Scientist: The target is a carboxymuconolactone decarboxylase-like domain-containing protein from Pseudomonadota.

Target sequence: MRLNAARIAPLAEADMAPELLALLGPRFKAIPVLNIFRTLAHAPKAFKRFMVWGGYILSDANSLTPRDRELVILRAGFNWKSGYEWAQHVRIGLDCGLTEAEIARIKMGPAAPEWCDNDRALLVATDELTADAFISDATWETLREYSEKQRMDLVMTVAQYTQVSMMLNTFGVQLDEDLKLDPDLCP

Starting minibinder: MRKRLTQKEMMKEIKEELRENKEYRKVVVDYFFPDDPDFSFTDDDFDDDSDPDSPHFIVASALLFLYFI

Structure prediction before any mutation:
């Protein structure tokens, strides 16, 4: 989180397009709409397409395991200093098989000695993508145990959460009520 | 406070709602497939996770995204 207040005010749920509200399942009426989606609701056509793509990245159609997905999502969010993305994905990462020790180690980066070779390769690739929008030949070789589709999904996952980080940071999206900002990611 | 659902638990609940609630299913189908008024899913479509390219998998995944960034 880079701002202490929203630049784009999130819509109240009553002001969101009725067709978007209708997508919220009847079983989930008590779950508040996330602040990022109340922000994106200002652009309902873009939000519709973003849902389909975001759904792919979080689905089993993504050839990365849920754990490996969350590893690179958390590293990308940390590199972009997105406290909102970090806070959301710490919970998801724990559910997907990351440990609290691993989540803390993501802040240290790929140099931490406890990473296995595959985890280190994913983290180095994420660092290169977020710094230079490119994966070097040396790093590409360290990813050889991943299929071509998995390496494509790696790039696409980091790209999606780069876009998410840009929107969260730039629009000043504030944390949802149940989340705590990591002290290393304060504005 | 109620315990927060995981992505896996939420996906199960979304699929069950789409399977059991034909009114909600129609709302969702009309939203994602507005150019095909004859298109519909059957109840059995939402029991099958085997084809991630299927329209019902795409819809369920997009709905999951509404609860998880």
């Amino acid at each position: 989180m880079r701002l202490n207040a929203a630049r784009i005010a999130p819509l109240a749920e009553a002001d969101m397009a009725p067709e978007l509200l209708a997508l919220l399942g009847p079983r989930f009426k008590a779950i508040p709409v996330l602040n990022i989606f109340r922000t994106l609701a200002h652009a309902p056509k873009a939000f519709k397409r973003f849902m389909v793509w975001g759904g792919y990245i979080l689905s089993d159609a993504n050839s990365l395991t849920p754990r490996d997905r969350e590893l690179v999502i958390l590293r990308a969010g940390f590199n972009w200093k997105s406290g909102y993305e970090w806070a959301q994905h710490v919970r998801i990462g724990l559910d997907c098989g990351l440990t609290e020790a691993e989540i803390a180690r993501i802040k240290m980066g790929p140099a931490a000695p406890e990473w296995c070779d595959n985890d280190r390769a994913l983290l180095v690739a994420t660092d290169e993508l977020t710094a230079d929008a490119f994966i070097s030949d040396a790093t590409w070789e360290t990813l050889r145990e991943y299929s071509e589709k998995q390496r494509m999904d790696l790039v696409m996952t980091v790209a999606q959460y780069t876009q998410v980080s840009m929107m969260l940071n730039t629009f000043g999206v504030q944390l949802d009520e149940d989340l705590k900002l990591d002290p290393d990611l304060c504005p | 406070m109620r315990k927060r659902l995981t992505q896996k638990e939420m996906m199960k609940e979304i699929k069950e709602e789409l399977r059991e609630n034909k009114e909600y299913r129609k709302v969702v189908v009309d939203y994602f497939f507005p150019d095909d008024p004859d298109f519909s899913f059957t109840d059995d479509d939402f029991d099958d996770d085997s084809d991630p390219d299927s329209p019902h998998f795409i819809v369920a995944s997009a709905l999951l995204f509404l609860y998880f960034i």

Colleague: All structures here are modeled, and every effect on binding is a prediction, not a measurement.

Scientist: The first variant changes the binder's Arg4 to His, Glu17 to Leu and Pro52 to Gln. On the target, Arg4 lies against the like-charged Arg91, Glu17 pairs with Arg27, and Pro52 touches Ala61.

Colleague: The prediction is level with the start, which remains the running best. His4 and Gln52 add hydrogen bonds to target Arg91 and the Asp60 backbone, while Leu17 trades its salt bridge for contact with Phe28. Gains and losses may cancel.

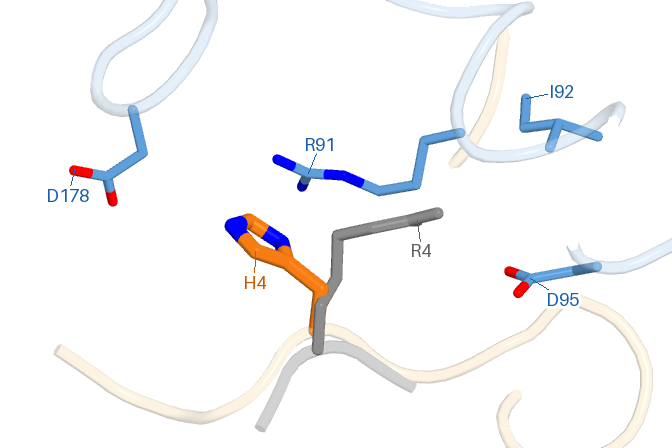
Arg4 to His near target Arg91, with the old side chain gray, the new one orange and target residues blue. Here and below, any dashes link polar atoms that lie close in one sampled model; the text follows the consensus of the predictions, so the two can differ.

Scientist: What about Tyr24 to Phe, Tyr31 to Gln and Ser61 to Thr? Tyr24 hydrogen-bonds to the backbone of target Leu23, Tyr31 lies across Glu19, Leu20, Leu23, Lys48 and Met51, and Ser61 meets Gly55.

Colleague: That comes out behind. Phe24 lacks the hydrogen bond, Thr61 adds target Ser59, and Gln31 makes polar contacts but leaves Leu20 and Met51. Uncovering those nonpolar residues may be the cost.

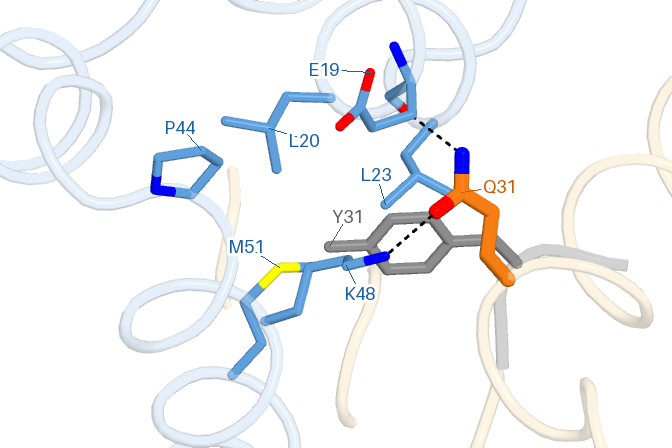
Tyr31 to Gln beside target Glu19, Leu20, Leu23, Lys48 and Met51.

Scientist: And Thr6 to Lys, Tyr31 to Leu and Leu66 to Asn? Thr6 touches target Asp95, Tyr31 spans that same patch, and Leu66, in helix 4, sits against Leu23, Phe47 and Met51.

Colleague: The calculation strongly disfavors it. Lys6 stays by target Asp95, but Leu31 covers only Leu23, keeping its backbone bond to Lys48, and Asn66 touches just Leu24. A polar amide probably suits this greasy surface poorly, though its effect isn't isolated.

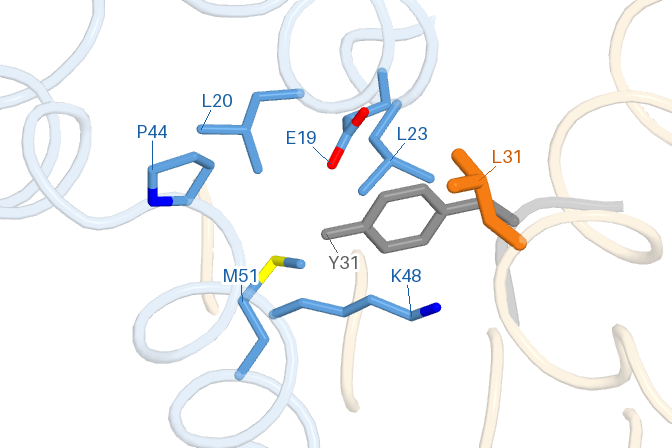
Tyr31 to Leu near target Leu20, Leu23, Lys48 and Met51.

Scientist: Take Arg4 to Gln, Phe57 to Met and Phe68 to Leu. The old residues contact target Arg91, the Ser59–Asp60 loop and Ile92, respectively.

Colleague: The prediction hardly moves. Gln4 and Met57 disengage, and Leu68 exchanges target Ile92 for a backbone hydrogen bond to Gln88. The original contacts appear dispensable.

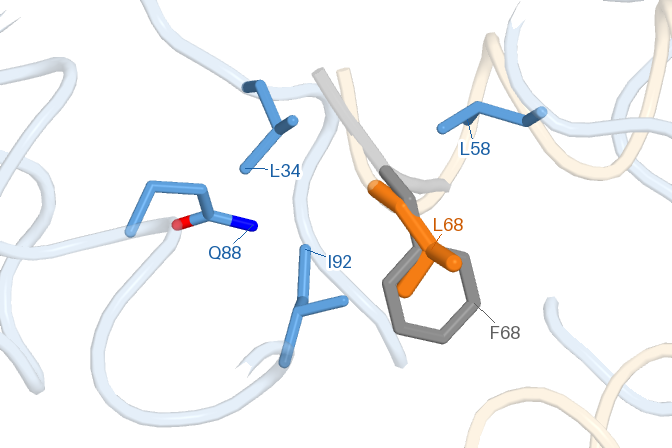
Phe68 to Leu near target Gln88 and Ile92.

Scientist: How about Arg4 to Ala, Glu16 to Phe and Phe32 to Glu? Arg4 adjoins target Arg91, Glu16 pairs with Arg27, and Phe32 rests on Val52.

Colleague: This one is disfavored. Ala4 loses contact, Phe16 meets target Arg27 without a salt bridge, and Glu32 only grazes Lys48, Met51 and Val52. Replacing a ring with a charge beside nonpolar residues plausibly hurts.

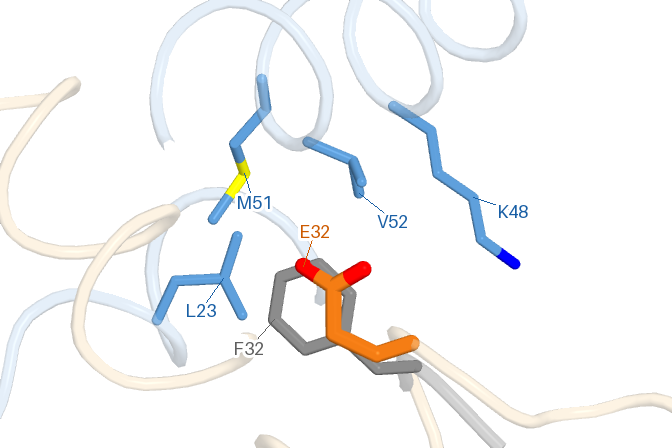
Phe32 to Glu near target Lys48, Met51 and Val52.

Scientist: Suppose Arg4 to Ala comes with Tyr24 to Glu and Leu63 to Lys. Tyr24 covers target Leu23, Gly25 and Pro26, and Leu63 also leans on Leu23.

Colleague: It falls behind in the prediction. Ala4 skims target Arg91, Glu24 retains only Pro26, and Lys63 swaps nonpolar contact for a bond to the Leu23 backbone. Stripping cover from Leu23 on both sides may be responsible.

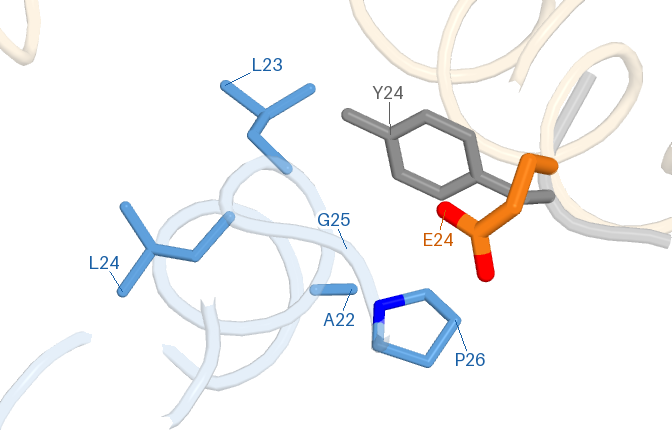
Tyr24 to Glu beside target Leu23, Gly25 and Pro26.

Scientist: Then Lys3 to Gly, Gln7 to Met and Val27 to His? Lys3 has no lasting contact, Gln7 touches target Ile92, and Val27 touches Ala22.

Colleague: The variant comes out ahead, and all three carry forward as the running best. Gly3 stays free, Met7 bridges target Leu58 and Ile92, and His27 adds a hydrogen bond to the Glu19 backbone. Methionine's flexible nonpolar chain seems suited to those aliphatic neighbors, but the credit can't be divided.

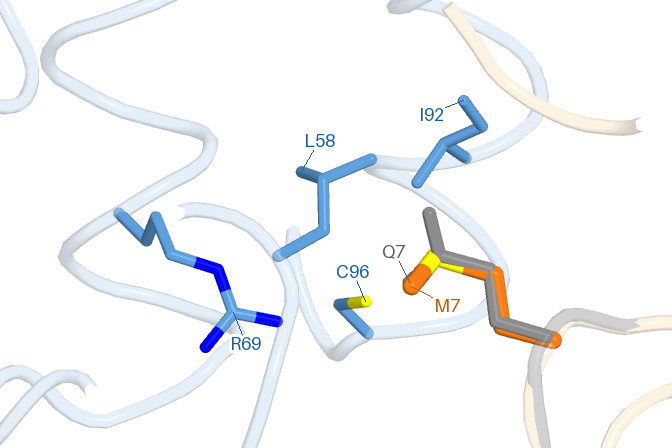
Gln7 to Met near target Leu58 and Ile92.

Scientist: From there, what of Thr6 to His, Asn21 to Met and Ile58 to Leu? Thr6 contacts target Asp95, while Asn21 brushes Pro26 and Ile58 brushes Val52.

Colleague: The calculation disfavors them. His6 hydrogen-bonds to target Asp95, Met21 settles against Pro26, and Leu58 makes no lasting contact. The binder's Glu17 and Tyr24 lose Pro26, but the contacts don't clearly explain the result.

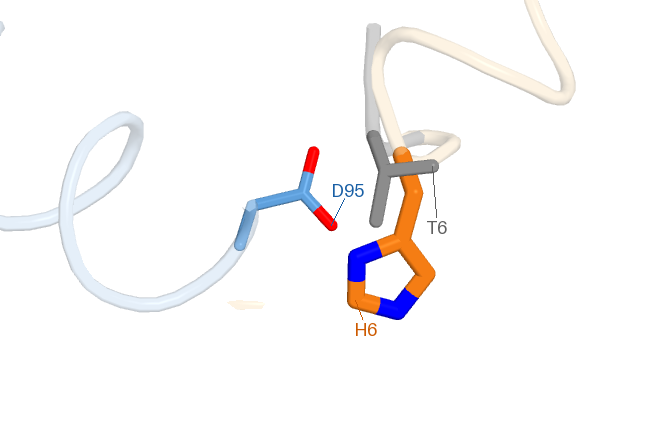
Thr6 to His beside target Asp95.

Scientist: Consider Glu13 to Leu, Glu16 to Lys and His27 to Ala. Both glutamates contact target Arg27, Glu13 through a salt bridge, and His27 bonds to Glu19.

Colleague: The prediction is essentially unchanged, so none is kept. Leu13 retains target Phe28, Lys16 puts a positive charge near Arg27, and Ala27 just skims Ala22. This suggests that His27's hydrogen bond isn't essential.

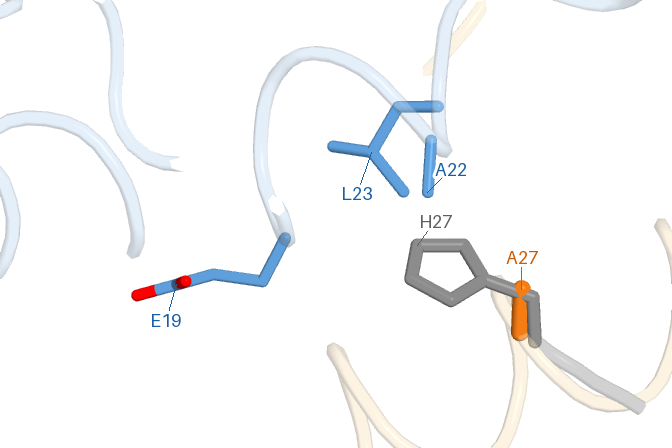
His27 to Ala near target Glu19 and Ala22.

Scientist: What happens with Pro34 to Glu, Phe65 to His and Tyr67 to Met? Pro34 grazes target Lys48. Phe65 nestles among Phe37, Phe50, Met51, Gly54, Gly55 and Leu58, and Tyr67 meets Leu24, Phe28 and Ile31.

Colleague: They come out behind. Glu34 remains marginal, His65 loses target Phe37 and Gly55, and Met67 keeps only Phe28. Large aromatic rings probably fill these hydrophobic sites better.

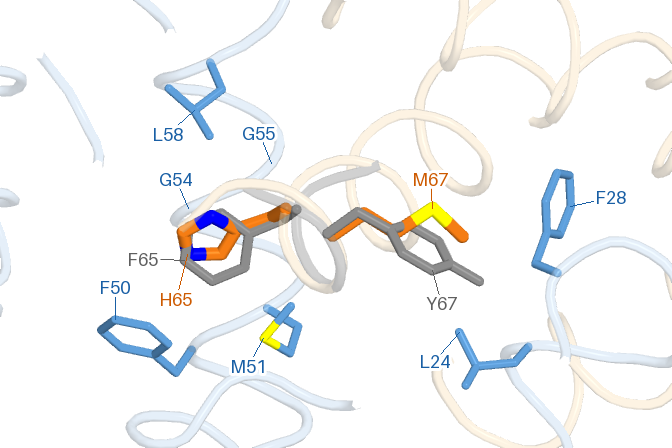
Phe65 to His and Tyr67 to Met among target Leu24, Phe28, Phe50, Met51 and Leu58.

Scientist: And Glu17 to Leu, Tyr24 to Arg and Phe57 to Leu? They replace the salt bridge to target Arg27, the ring over Leu23 through Pro26, and the contact with Ser59 and Asp60.

Colleague: The calculation calls it about even. Leu17 shifts to target Phe28, Arg24 has only glancing contacts, and Leu57 lets go. New contacts from the binder's Val28 and Phe33 may compensate. Losing Tyr24 is therefore not always costly.

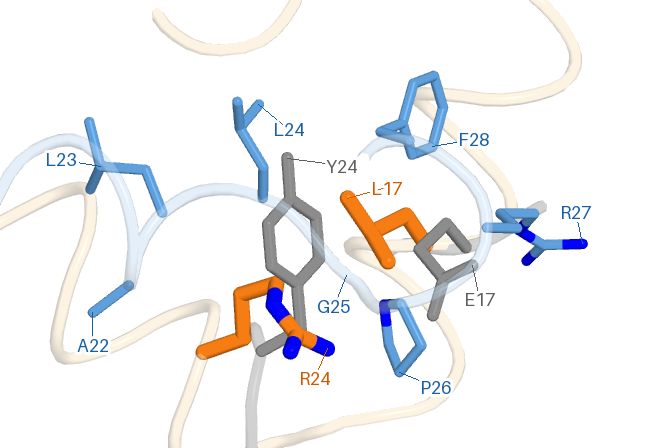
Tyr24 to Arg and Glu17 to Leu along target Ala22 through Phe28.

Scientist: How do Met1 to Leu, Pro52 to Thr and His56 to Leu fare? Of the old residues, only Pro52 steadily touches the target, at Ala61.

Colleague: They are favored by the calculation and join the running best. Thr52 reaches target Asp60 as well as Ala61, and the binder's Phe57 gains Ala61. Neither leucine engages the target. The loop may sit better, though effects within the binder could also contribute.

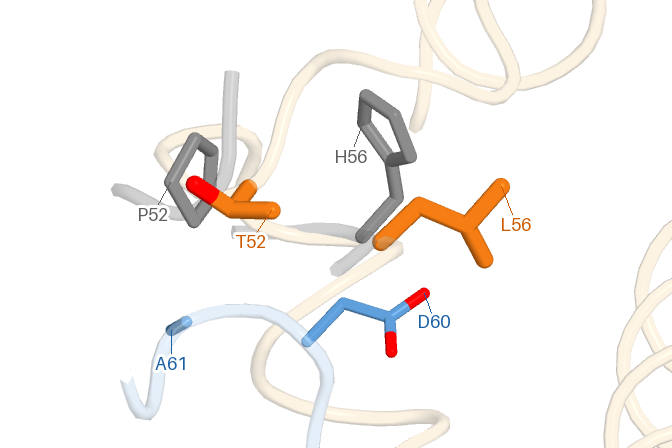
Pro52 to Thr and His56 to Leu, with target Asp60 and Ala61.

Scientist: What about Arg4 to Asp, Lys22 to Pro and Ile69 to Val? Arg4 now also pairs with target Asp178, and Lys22 is free. The terminal Ile69 tucks against Leu34, Ile36, Phe37, Gln88 and Val164.

Colleague: It ties in the prediction. Asp4 and Pro22 make no lasting contact. Val69 loses target Val164 but keeps the rest, including backbone hydrogen bonds to His89 and Tyr161, which may be why shortening is tolerated.

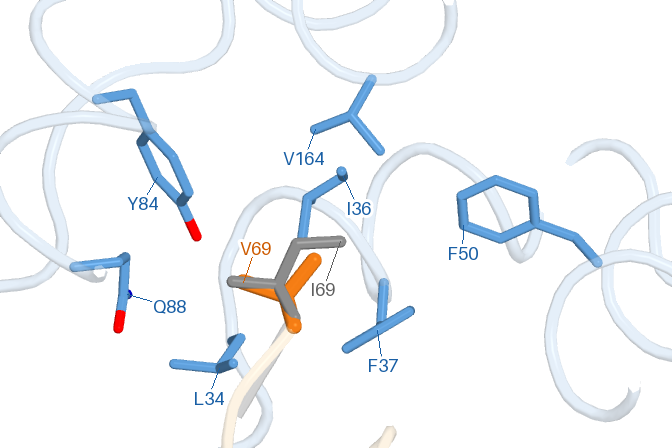
Ile69 to Val among target Leu34, Ile36, Phe37, Gln88 and Val164.

Scientist: And Ile69 to Val with Glu13 to Leu and Lys15 to Val? Glu13 contacts target Arg27 and Phe28, while Lys15 has no steady partner.

Colleague: Again the calculation shows no real difference. Val69 sits as before, Val15 stays free, and Leu13 keeps target Phe28. Glu13's salt bridge seems expendable, perhaps because other glutamates surround Arg27.

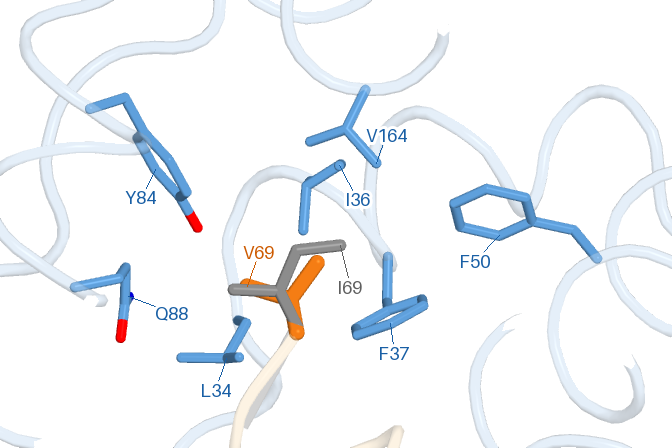
Ile69 to Val near target Leu34, Ile36, Phe37 and Val164.

Scientist: Take Phe57 to Ile, Leu66 to Met and Tyr67 to Leu. Phe57 lies along target Ser59 through Ala61, Leu66 meets Leu23, Leu24, Phe47 and Met51, and Tyr67 meets Leu24, Phe28 and Ile31.

Colleague: That is disfavored. Ile57 disengages, Met66 loses target Leu24, and Leu67 keeps only Ile31. Since Phe57's contacts were lost earlier without penalty, positions 66 and 67 are the likelier cause.

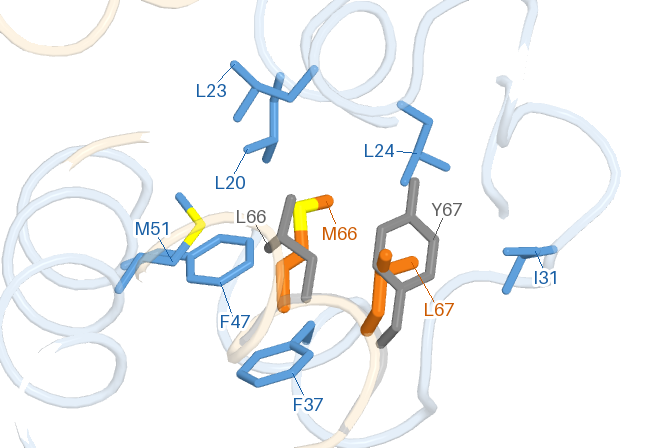
Leu66 to Met and Tyr67 to Leu near target Leu23, Leu24, Ile31, Phe47 and Met51.

Scientist: Which design is best overall?

Colleague: The one carrying Met1 to Leu, Lys3 to Gly, Gln7 to Met, Val27 to His, Pro52 to Thr and His56 to Leu. It comes out far ahead of the start in the prediction, with a confidently modeled interface.

Final sequence: LRGRLTMKEMMKEIKEELRENKEYRKHVVDYFFPDDPDFSFTDDDFDDDSDTDSPLFIVASALLFLYFI

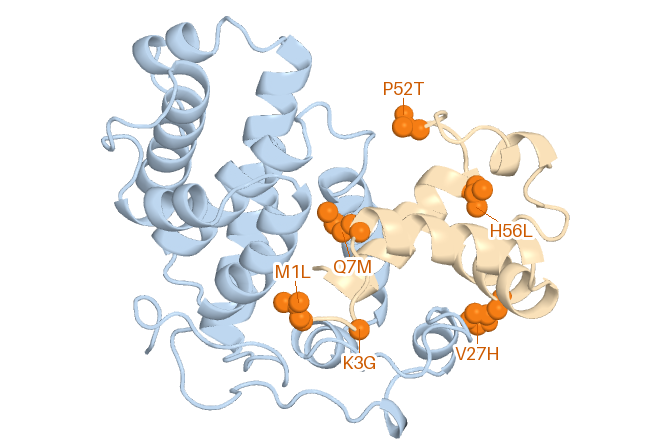
The final complex, with the target pale blue, the binder pale orange and side chains that differ from the start as orange spheres.

Scientist: So what does this target want from a binder?

Colleague: The predictions favor a hydrophobic C-terminal anchor: aromatic rings at binder positions 65 and 67, leucine at 66, and isoleucine or valine at 69 with its backbone hydrogen bonds intact. They also favor Tyr31, Phe32 and Leu63 covering the target's Leu23, Met51 and Val52 region. Met7 near target Leu58 and Ile92, and Thr52 near Asp60 and Ala61, belong to favored combinations. Glutamates complement target Arg27, though no single salt bridge appears essential, and positions 4 and 57 accept several side chains.

Because substitutions came in groups, each assignment is an inference. The pattern is to avoid shrinking the central aromatics or putting polar groups on the nonpolar patches, and not to expect an extra hydrogen bond to repay lost hydrophobic contact.